Side-chain edits to a helical minibinder against the protease Prp

A cysteine near the start of a helix marked one end of the site examined on the target, the ribosomal processing cysteine protease Prp from a Clostridiales bacterium. From there the site extended across a largely helical surface, which an 81-residue minibinder met mainly with its first and third helices. All structures and binding effects described here were predicted by computation, and none was measured.

The target sequence was: MIRVFVQYGQDGLIREFAVKGHAGHGEAGRDIVCAAVSAVAQTAVIGLTDVVGICPKMVQKDGLLHCILPDGMSEREQAMAGTVLRTMFAGLKSIKCGYPNLLSIVEREVD

The starting binder sequence was: GKRKKSLEEQLEILEKILRAMVEVAKEFAKTGDIEKAEKFAKKQAESMAKELGLDEDELEEVVSAMAKALKTAAKKFLKKQ

Predicted structure:
Amino acid sequence: MIRVFVQYGQDGLIREFAVKGHAGHGEAGRDIVCAAVSAVAQTAVIGLTDVVGICPKMVQKDGLLHCILPDGMSEREQAMAGTVLRTMFAGLKSIKCGYPNLLSIVEREVD
Amino acid sequence: GKRKKSLEEQLEILEKILRAMVEVAKEFAKTGDIEKAEKFAKKQAESMAKELGLDEDELEEVVSAMAKALKTAAKKFLKKQ
């Protein structure tokens, strides 16, 4: 099971996401789908760092990619990062449509 | 790049890159063939560059970013170490 977590901020924009796949001796078909999901998430991270120019807090190990947007972003940076992450998430939902039993998506709002 | 793009232009480019990468990821999930996925990514990037009017340097950056993301993901999940 690939698990996708998304945390929204008070502005309705994604502030944090995580992607965790099965680490270890999974089936090749599942590993390929995990790699595909990870490639989309990695592209989003590259967009944040190399195009938006921000430095998110990152953990990448043991089949986990965890990304938290930094504090103090400008309005321009927030708009760009928001678009990057919203598009990434739409893409992950699209992949879930093709592999519904392999992806679990959880969204968390601000109270 | 060094070019001053408007916010709207930058957002369109980022959105298109990610949408192209989703298509690459779907192709990779079907075939399991990273080399075919990389060739498909280059094709998607070329189409996007033509649509958006990107120059050769910008196209090369997009291709490199997509290939890097794909190779990083493949290393993590296909080798599982």

In the starting model, binder helix 1 ran from R76 and M80 of the target, past its T43, to its S94 and Y99. Binder helix 3 lay along the target stretch from C34 to Q42. Each candidate was made from the running best, initially this starting design, and compared with it.

The first candidate, M21Q in helix 1, was predicted to strengthen binding. Methionine had rested against target A39 and T43, whereas glutamine gave up A39, stayed against T43 and formed a hydrogen bond with it. Threonine carries a hydroxyl as well as a methyl group, so an amide of similar reach to methionine plausibly suited it better. The edit was carried forward.

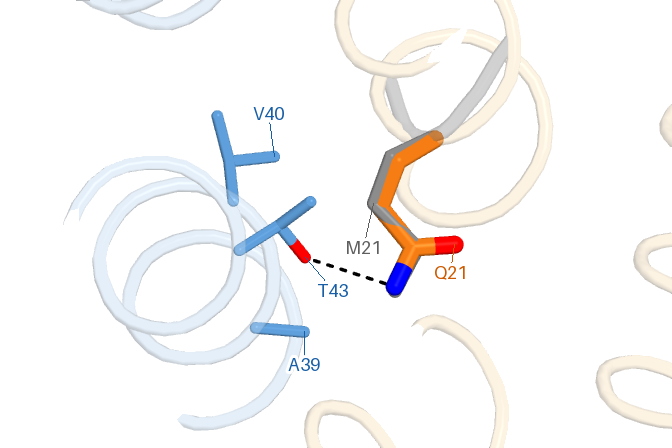
M21Q is shown near target A39, V40 and T43, with the old side chain in gray, the new one in orange and target residues in blue. Here and below, any dashes link polar atoms that lie close in one sampled model; only those that persist from model to model count as bonds in the text.

The helix 1 pair E15L/A25H was expected to reduce affinity greatly. E15 had only grazed target T83 and T87, while A25 had sat against target A36. The candidate could not be placed reliably on the target, so its new contacts were unknown. A histidine ring may have been too large for the space alanine occupied, but the two edits were not separated, and neither was kept.

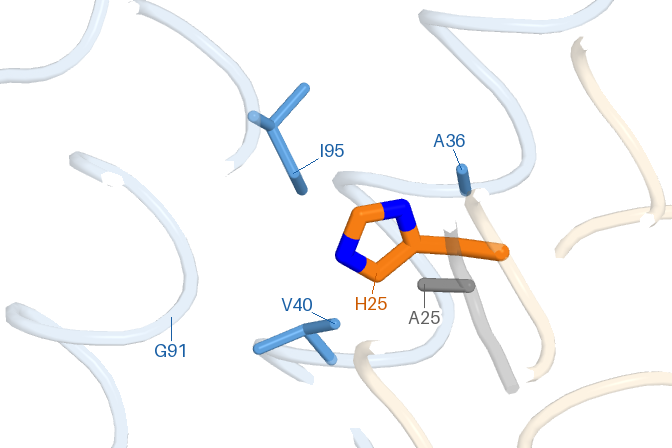
A25H is shown with target A36, V40, G91 and I95.

With Q10L, near the start of helix 1, predicted affinity decreased. Leucine preserved the contact that glutamine had made with target M80 but lost the hydrogen bond to target R76. A purely hydrophobic side chain apparently served only part of this mixed surface, and Q10 stayed.

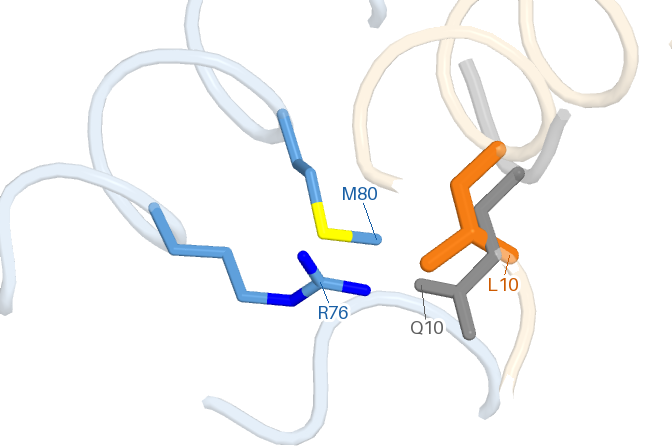
Q10L is shown beside target R76 and M80.

K26Y, toward the far end of helix 1, was predicted to weaken binding severely. Lysine had lain against target S94 and hydrogen-bonded to it, and the tyrosine candidate yielded no dependable model of the complex. A rigid ring may have been unable to follow the path of the slender, flexible lysine, although no new contacts were available to confirm this. K26 was retained.

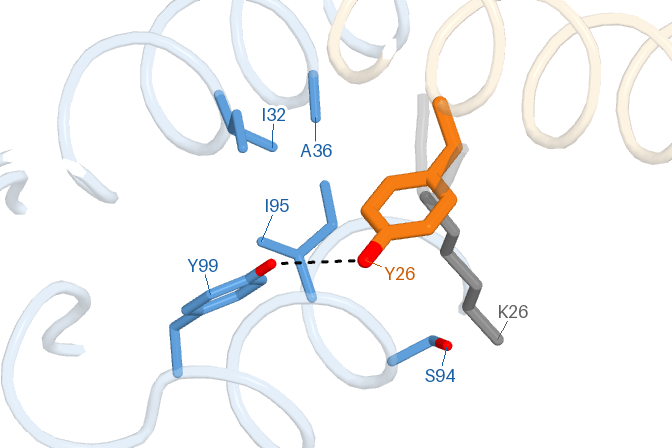
K26Y is shown among target I32, A36, S94, I95 and Y99.

The candidate I17V/L18F, in the middle of helix 1, was predicted to bind far more weakly. I17 had been marginal, just brushing target T43, but L18 had nestled among target T43, A44, V84 and T87. The binder's position became uncertain after the edits. Crowding of that enclosed space by phenylalanine seemed the likelier cause, though a contribution from valine could not be excluded. The pair was discarded.

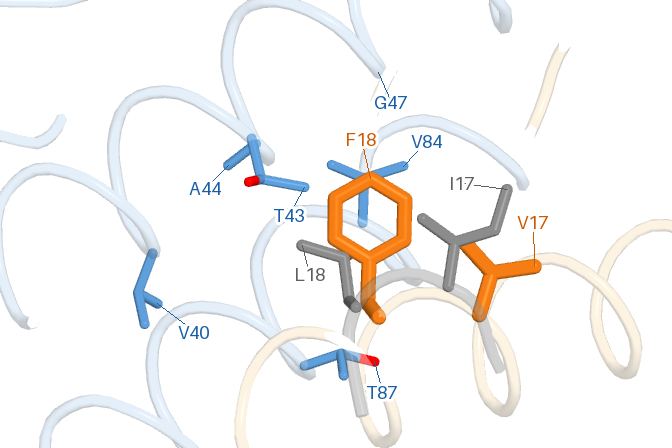
I17V/L18F is shown with target V40, T43, A44, G47, V84 and T87.

L11E, early in helix 1, was expected to enhance affinity. Leucine had touched target M80 and T83. Glutamate kept both, reached target A79 and added a hydrogen bond to T83. Its methylene groups probably preserved enough nonpolar contact while its carboxylate engaged the threonine, much as the amide of binder Q21 did at target T43. The running best now carried L11E/M21Q.

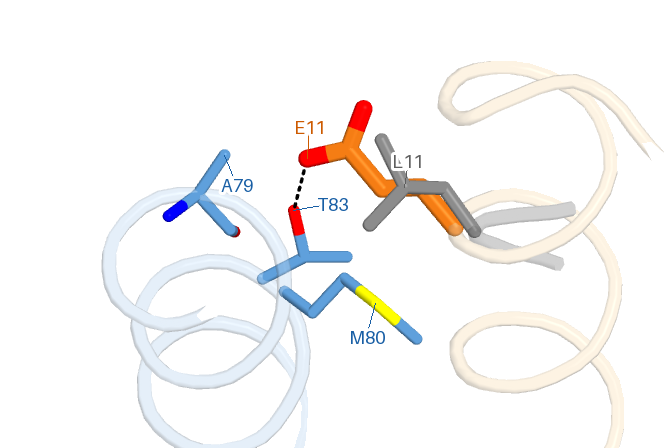
L11E is shown against target A79, M80 and T83.

Predicted affinity decreased with E11L/V22T, both in helix 1. Restoring leucine removed the contact with target A79 and the hydrogen bond to target T83. Valine had met target V40 and G91, and threonine retained only G91. Because the reversion undid a favorable edit, it could have explained the decline by itself, leaving the cost of a hydroxyl at binder position 22 unresolved. The running best was unchanged.

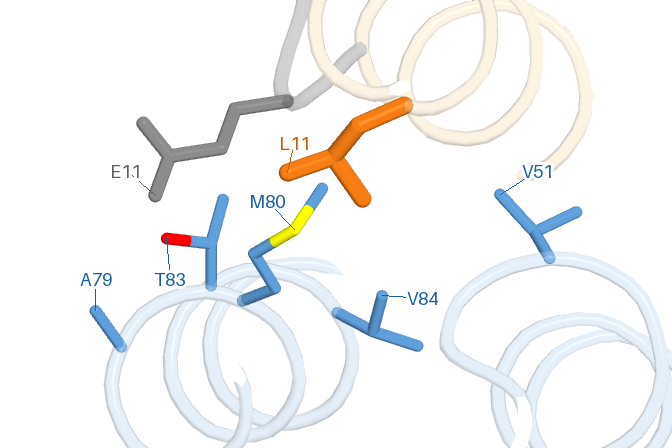
E11L is shown with target V51, A79, M80, T83 and V84.

In helix 3, A73E was predicted to be harmful. Alanine had fitted against target A35, S38 and A39. Glutamate kept those neighbors, reached target Q42 and hydrogen-bonded to S38. However, binder A69 lost contact with target Q42 and T43, and binder F77 with target S38. The larger side chain seemed to have gained its hydrogen bond at the expense of the neighboring helical turns, and A73 was kept.

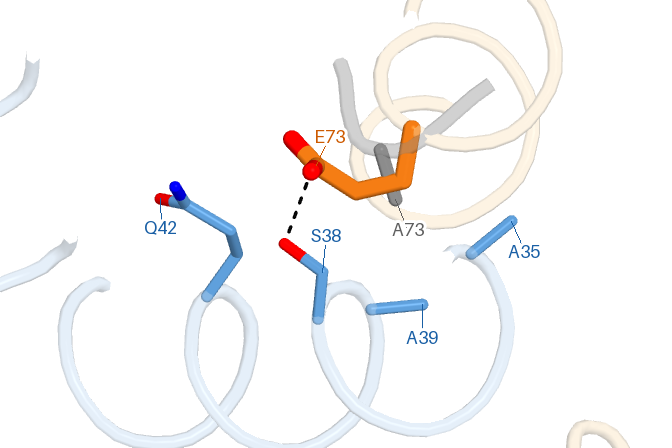
A73E is shown facing target A35, S38, A39 and Q42.

The reversion Q21M was expected to reduce affinity. Methionine regained target A39 and still touched target T43, but the hydrogen bond to T43 disappeared. The preference for glutamine therefore held with binder E11 present as well, supporting the inference that this polar interaction was worth more than the extra nonpolar contact. Q21 remained.

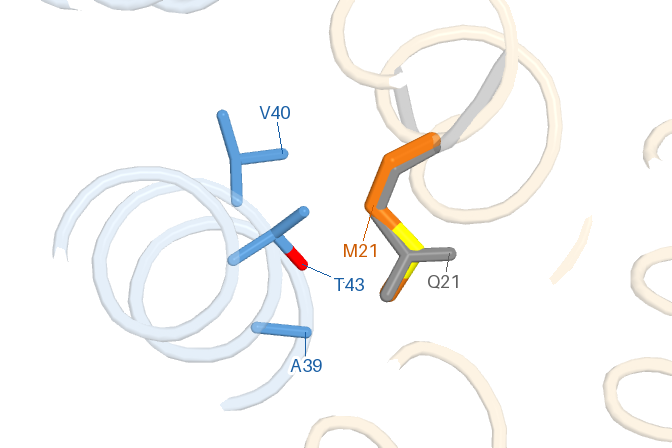
Q21M is shown near target A39, V40 and T43.

The helix 3 candidate K68E/A69L was predicted to bind more weakly. Lysine had leaned on target I46, whereas glutamate made no consistent target contact. Leucine kept alanine's contacts with target Q42 and T43 and extended to I46. Farther away, the backbone of binder A29 gained a hydrogen bond to target Y99, while binder K26 ceased to pack against target S94. Either the charge reversal or the added bulk could have been responsible, and neither edit was adopted.

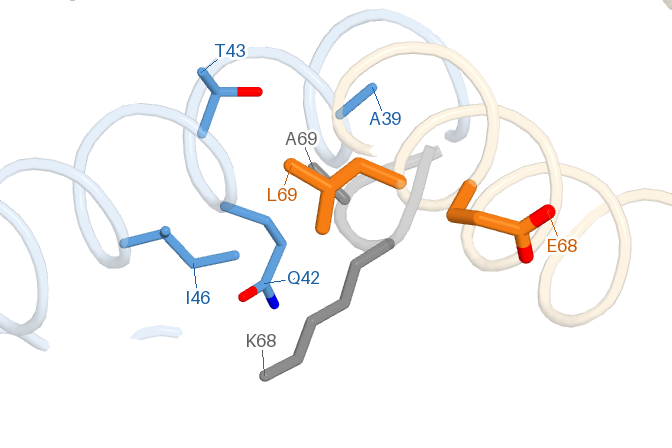
K68E/A69L is shown with target A39, Q42, T43 and I46.

With V22A in helix 1, predicted affinity decreased sharply. Valine had been seated against target V40 and G91, which alanine scarcely reached, and binder K26 again lost its packing against target S94. Glycine leaves a hollow on a helix surface, and the branched valine probably filled it in a way a lone methyl group could not. V22 was retained.

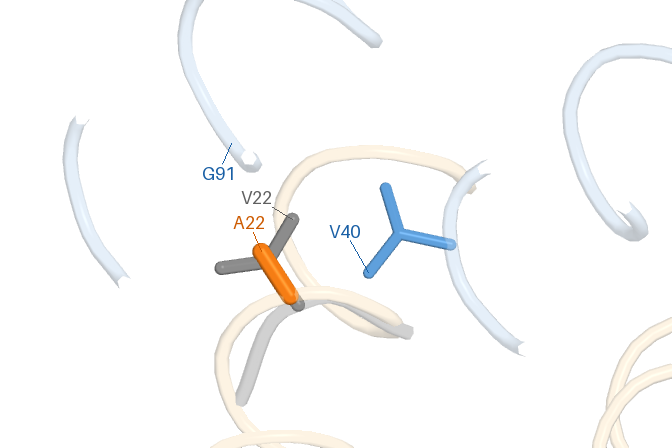
V22A is shown opposite target V40 and G91.

L70Q in helix 3 was predicted to be very harmful. Leucine and glutamine alike made only glancing contact with target A39, so the local contacts did not explain the result. Elsewhere, binder E11 lost its hydrogen bond to target T83 and binder K26 its packing against target S94. Leucine may have helped hold the binder's helices together, a role poorly suited to a polar amide. The edit was dropped.

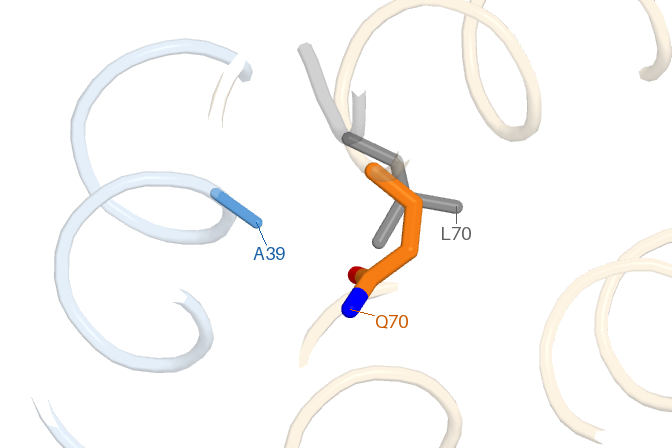
L70Q is shown with target A39.

F28A/Q81A, which altered late helix 1 and the binder's C-terminus, was expected to reduce affinity substantially. Phenylalanine had covered target I32, A35 and A36, while alanine only skimmed I32. The terminal edit removed a faint contact with target D31. Binder I34 came against target I32, and binder K26 no longer packed against target S94. Loss of the ring was the more plausible cause, although it was not tested alone. Neither edit was kept.

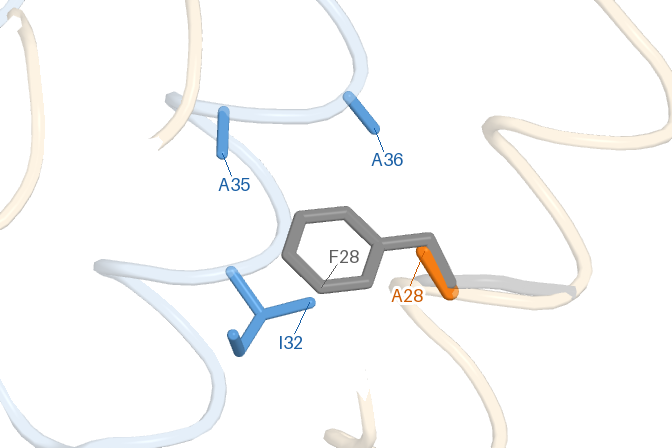
F28A is shown beside target I32, A35 and A36.

The combination K26A/F28Y in helix 1 was predicted to weaken binding greatly. In the running best, K26 had hydrogen-bonded to target S94 and lain along S94 and I95, and F28 had covered target I32, A35 and A36. No trustworthy bound arrangement emerged for the candidate. Alanine could not supply lysine's hydrogen bond, and tyrosine may have brought a hydroxyl onto a nonpolar patch, but these effects could not be told apart. Both original residues stayed.

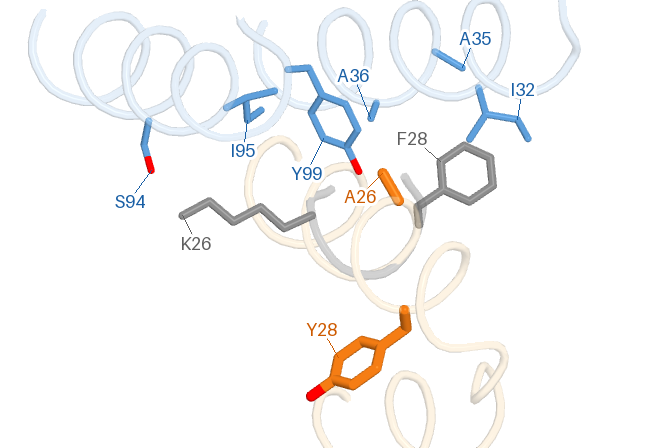
K26A/F28Y is shown laid onto the earlier design's pose, with target I32, A35, A36, S94, I95 and Y99.

The combination A65I/K68R in helix 3 was predicted to strengthen binding greatly. Alanine had hardly reached target I46, whereas isoleucine settled against it. Arginine maintained lysine's contact with I46 and added a salt bridge to target D50. Covering a hydrophobic side chain while pairing with the acid one turn away offered a reasonable explanation, though neither edit could be credited alone. The nearby D50 might also have disfavored the earlier glutamate at binder position 68. Both edits joined the running best.

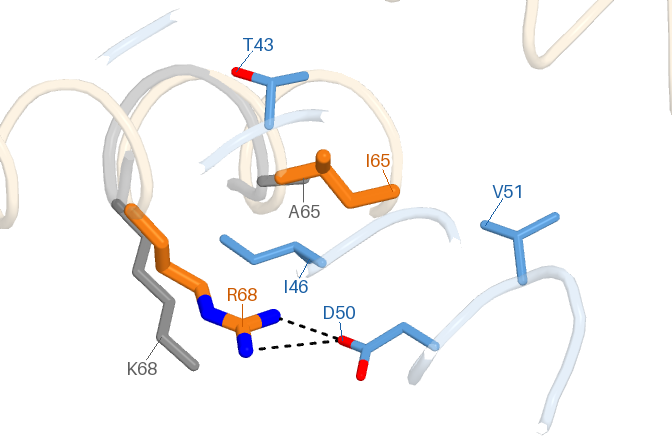
A65I/K68R is shown with target T43, I46, D50 and V51.

T72L, one turn farther along helix 3, left predicted affinity essentially unchanged. Threonine and leucine both rested on target Q42, and the larger side chain found no additional partner. Extra hydrophobic surface apparently offered little opposite this polar residue, and the running best kept T72.

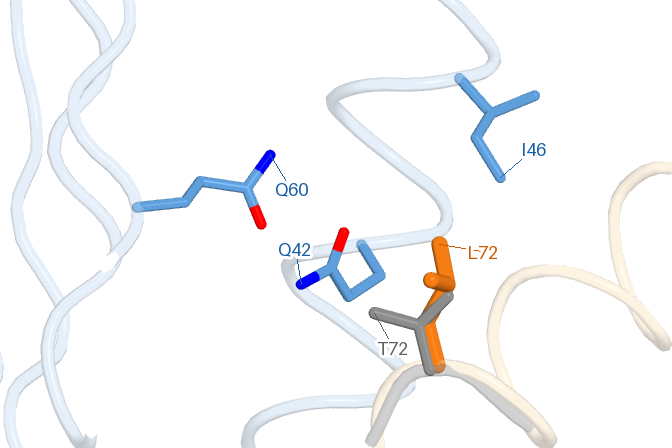
T72L is shown near target Q42, I46 and Q60.

F40L/F77Y was predicted to be harmless but of no clear benefit. Binder position 40, in helix 2, had no lasting target contact with either side chain. In helix 3, F77 had lain against target G21, A23, A35, S38 and the cysteine, C34. Tyrosine preserved these contacts, touched target G63 and hydrogen-bonded to its backbone. That bond may merely have repaid the cost of removing the hydroxyl from water, or the two edits may have offset each other. They were not carried forward.

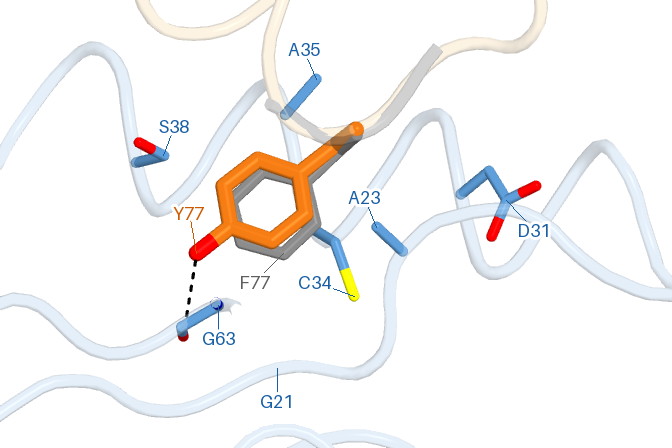
F77Y is shown among target G21, A23, D31, C34, A35, S38 and G63.

The helix 3 candidate A69G was predicted to bind about as tightly as the running best. Alanine had sat against target Q42 and T43, while glycine made only light contact with these and with target A39 and I46. The methyl group thus seemed to contribute little, but its removal brought no clear gain, and A69 remained.

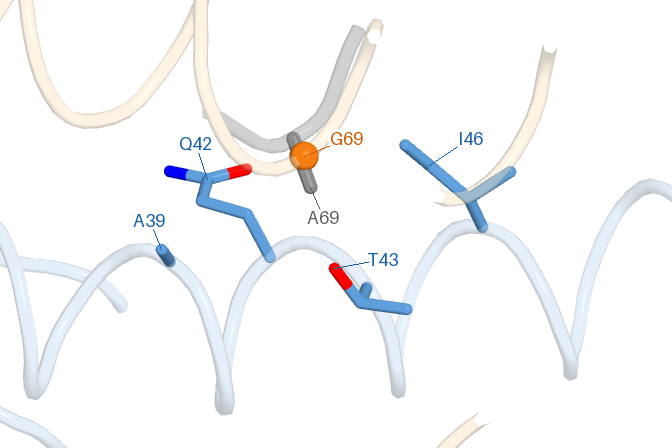
A69G is shown facing target A39, Q42, T43 and I46.

The best design overall carried L11E/M21Q/A65I/K68R and was predicted to bind far more tightly than the starting design, with a confidently modelled interface.

Its sequence was: GKRKKSLEEQEEILEKILRAQVEVAKEFAKTGDIEKAEKFAKKQAESMAKELGLDEDELEEVVSIMARALKTAAKKFLKKQ

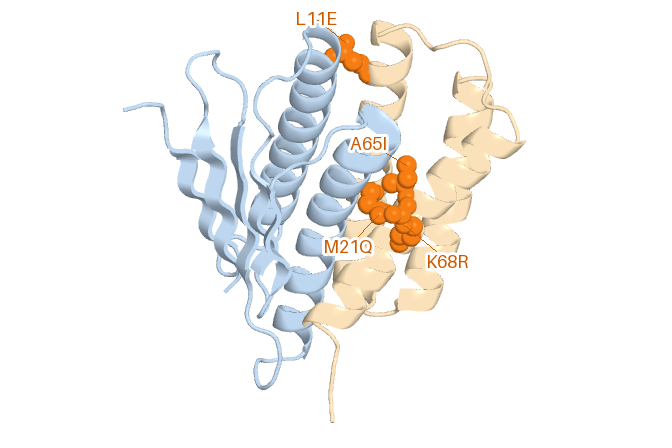
The whole final complex is shown with the target in pale blue, the binder in pale orange and the side chains of L11E/M21Q/A65I/K68R as orange spheres.

Taken together, the predictions favored a closely fitted nonpolar face on binder helix 1. L14 and L18 lay around target V84, V22 met target V40 and G91, the small A25 faced target A36, and F28 covered target I32, A35 and A36. Alongside these, they favored long polar side chains able both to pack and to hydrogen-bond: binder Q10, E11, Q21 and K26, paired respectively with target R76, T83, T43 and S94. On helix 3, they favored hydrophobic I65 together with positively charged R68 over target I46 and D50, a small residue at position 73, and leucine at position 70. An aromatic ring at binder position 77 lay beside target C34 as either phenylalanine or tyrosine, and T72L and A69G were tolerated.

The predictions argued against shrinking binder V22, making L70 polar, placing glutamate at position 73, or exchanging the hydrogen-bonding side chains of helix 1 for hydrophobic or aromatic ones. Added bulk at binder positions 18, 25 and 69, an acid at 68 and loss of the ring at 28 were also suspect, although each was seen only alongside another edit. New polar interactions were favored where the surrounding packing stayed largely intact, and a hydrogen bond alone did not guarantee higher predicted affinity.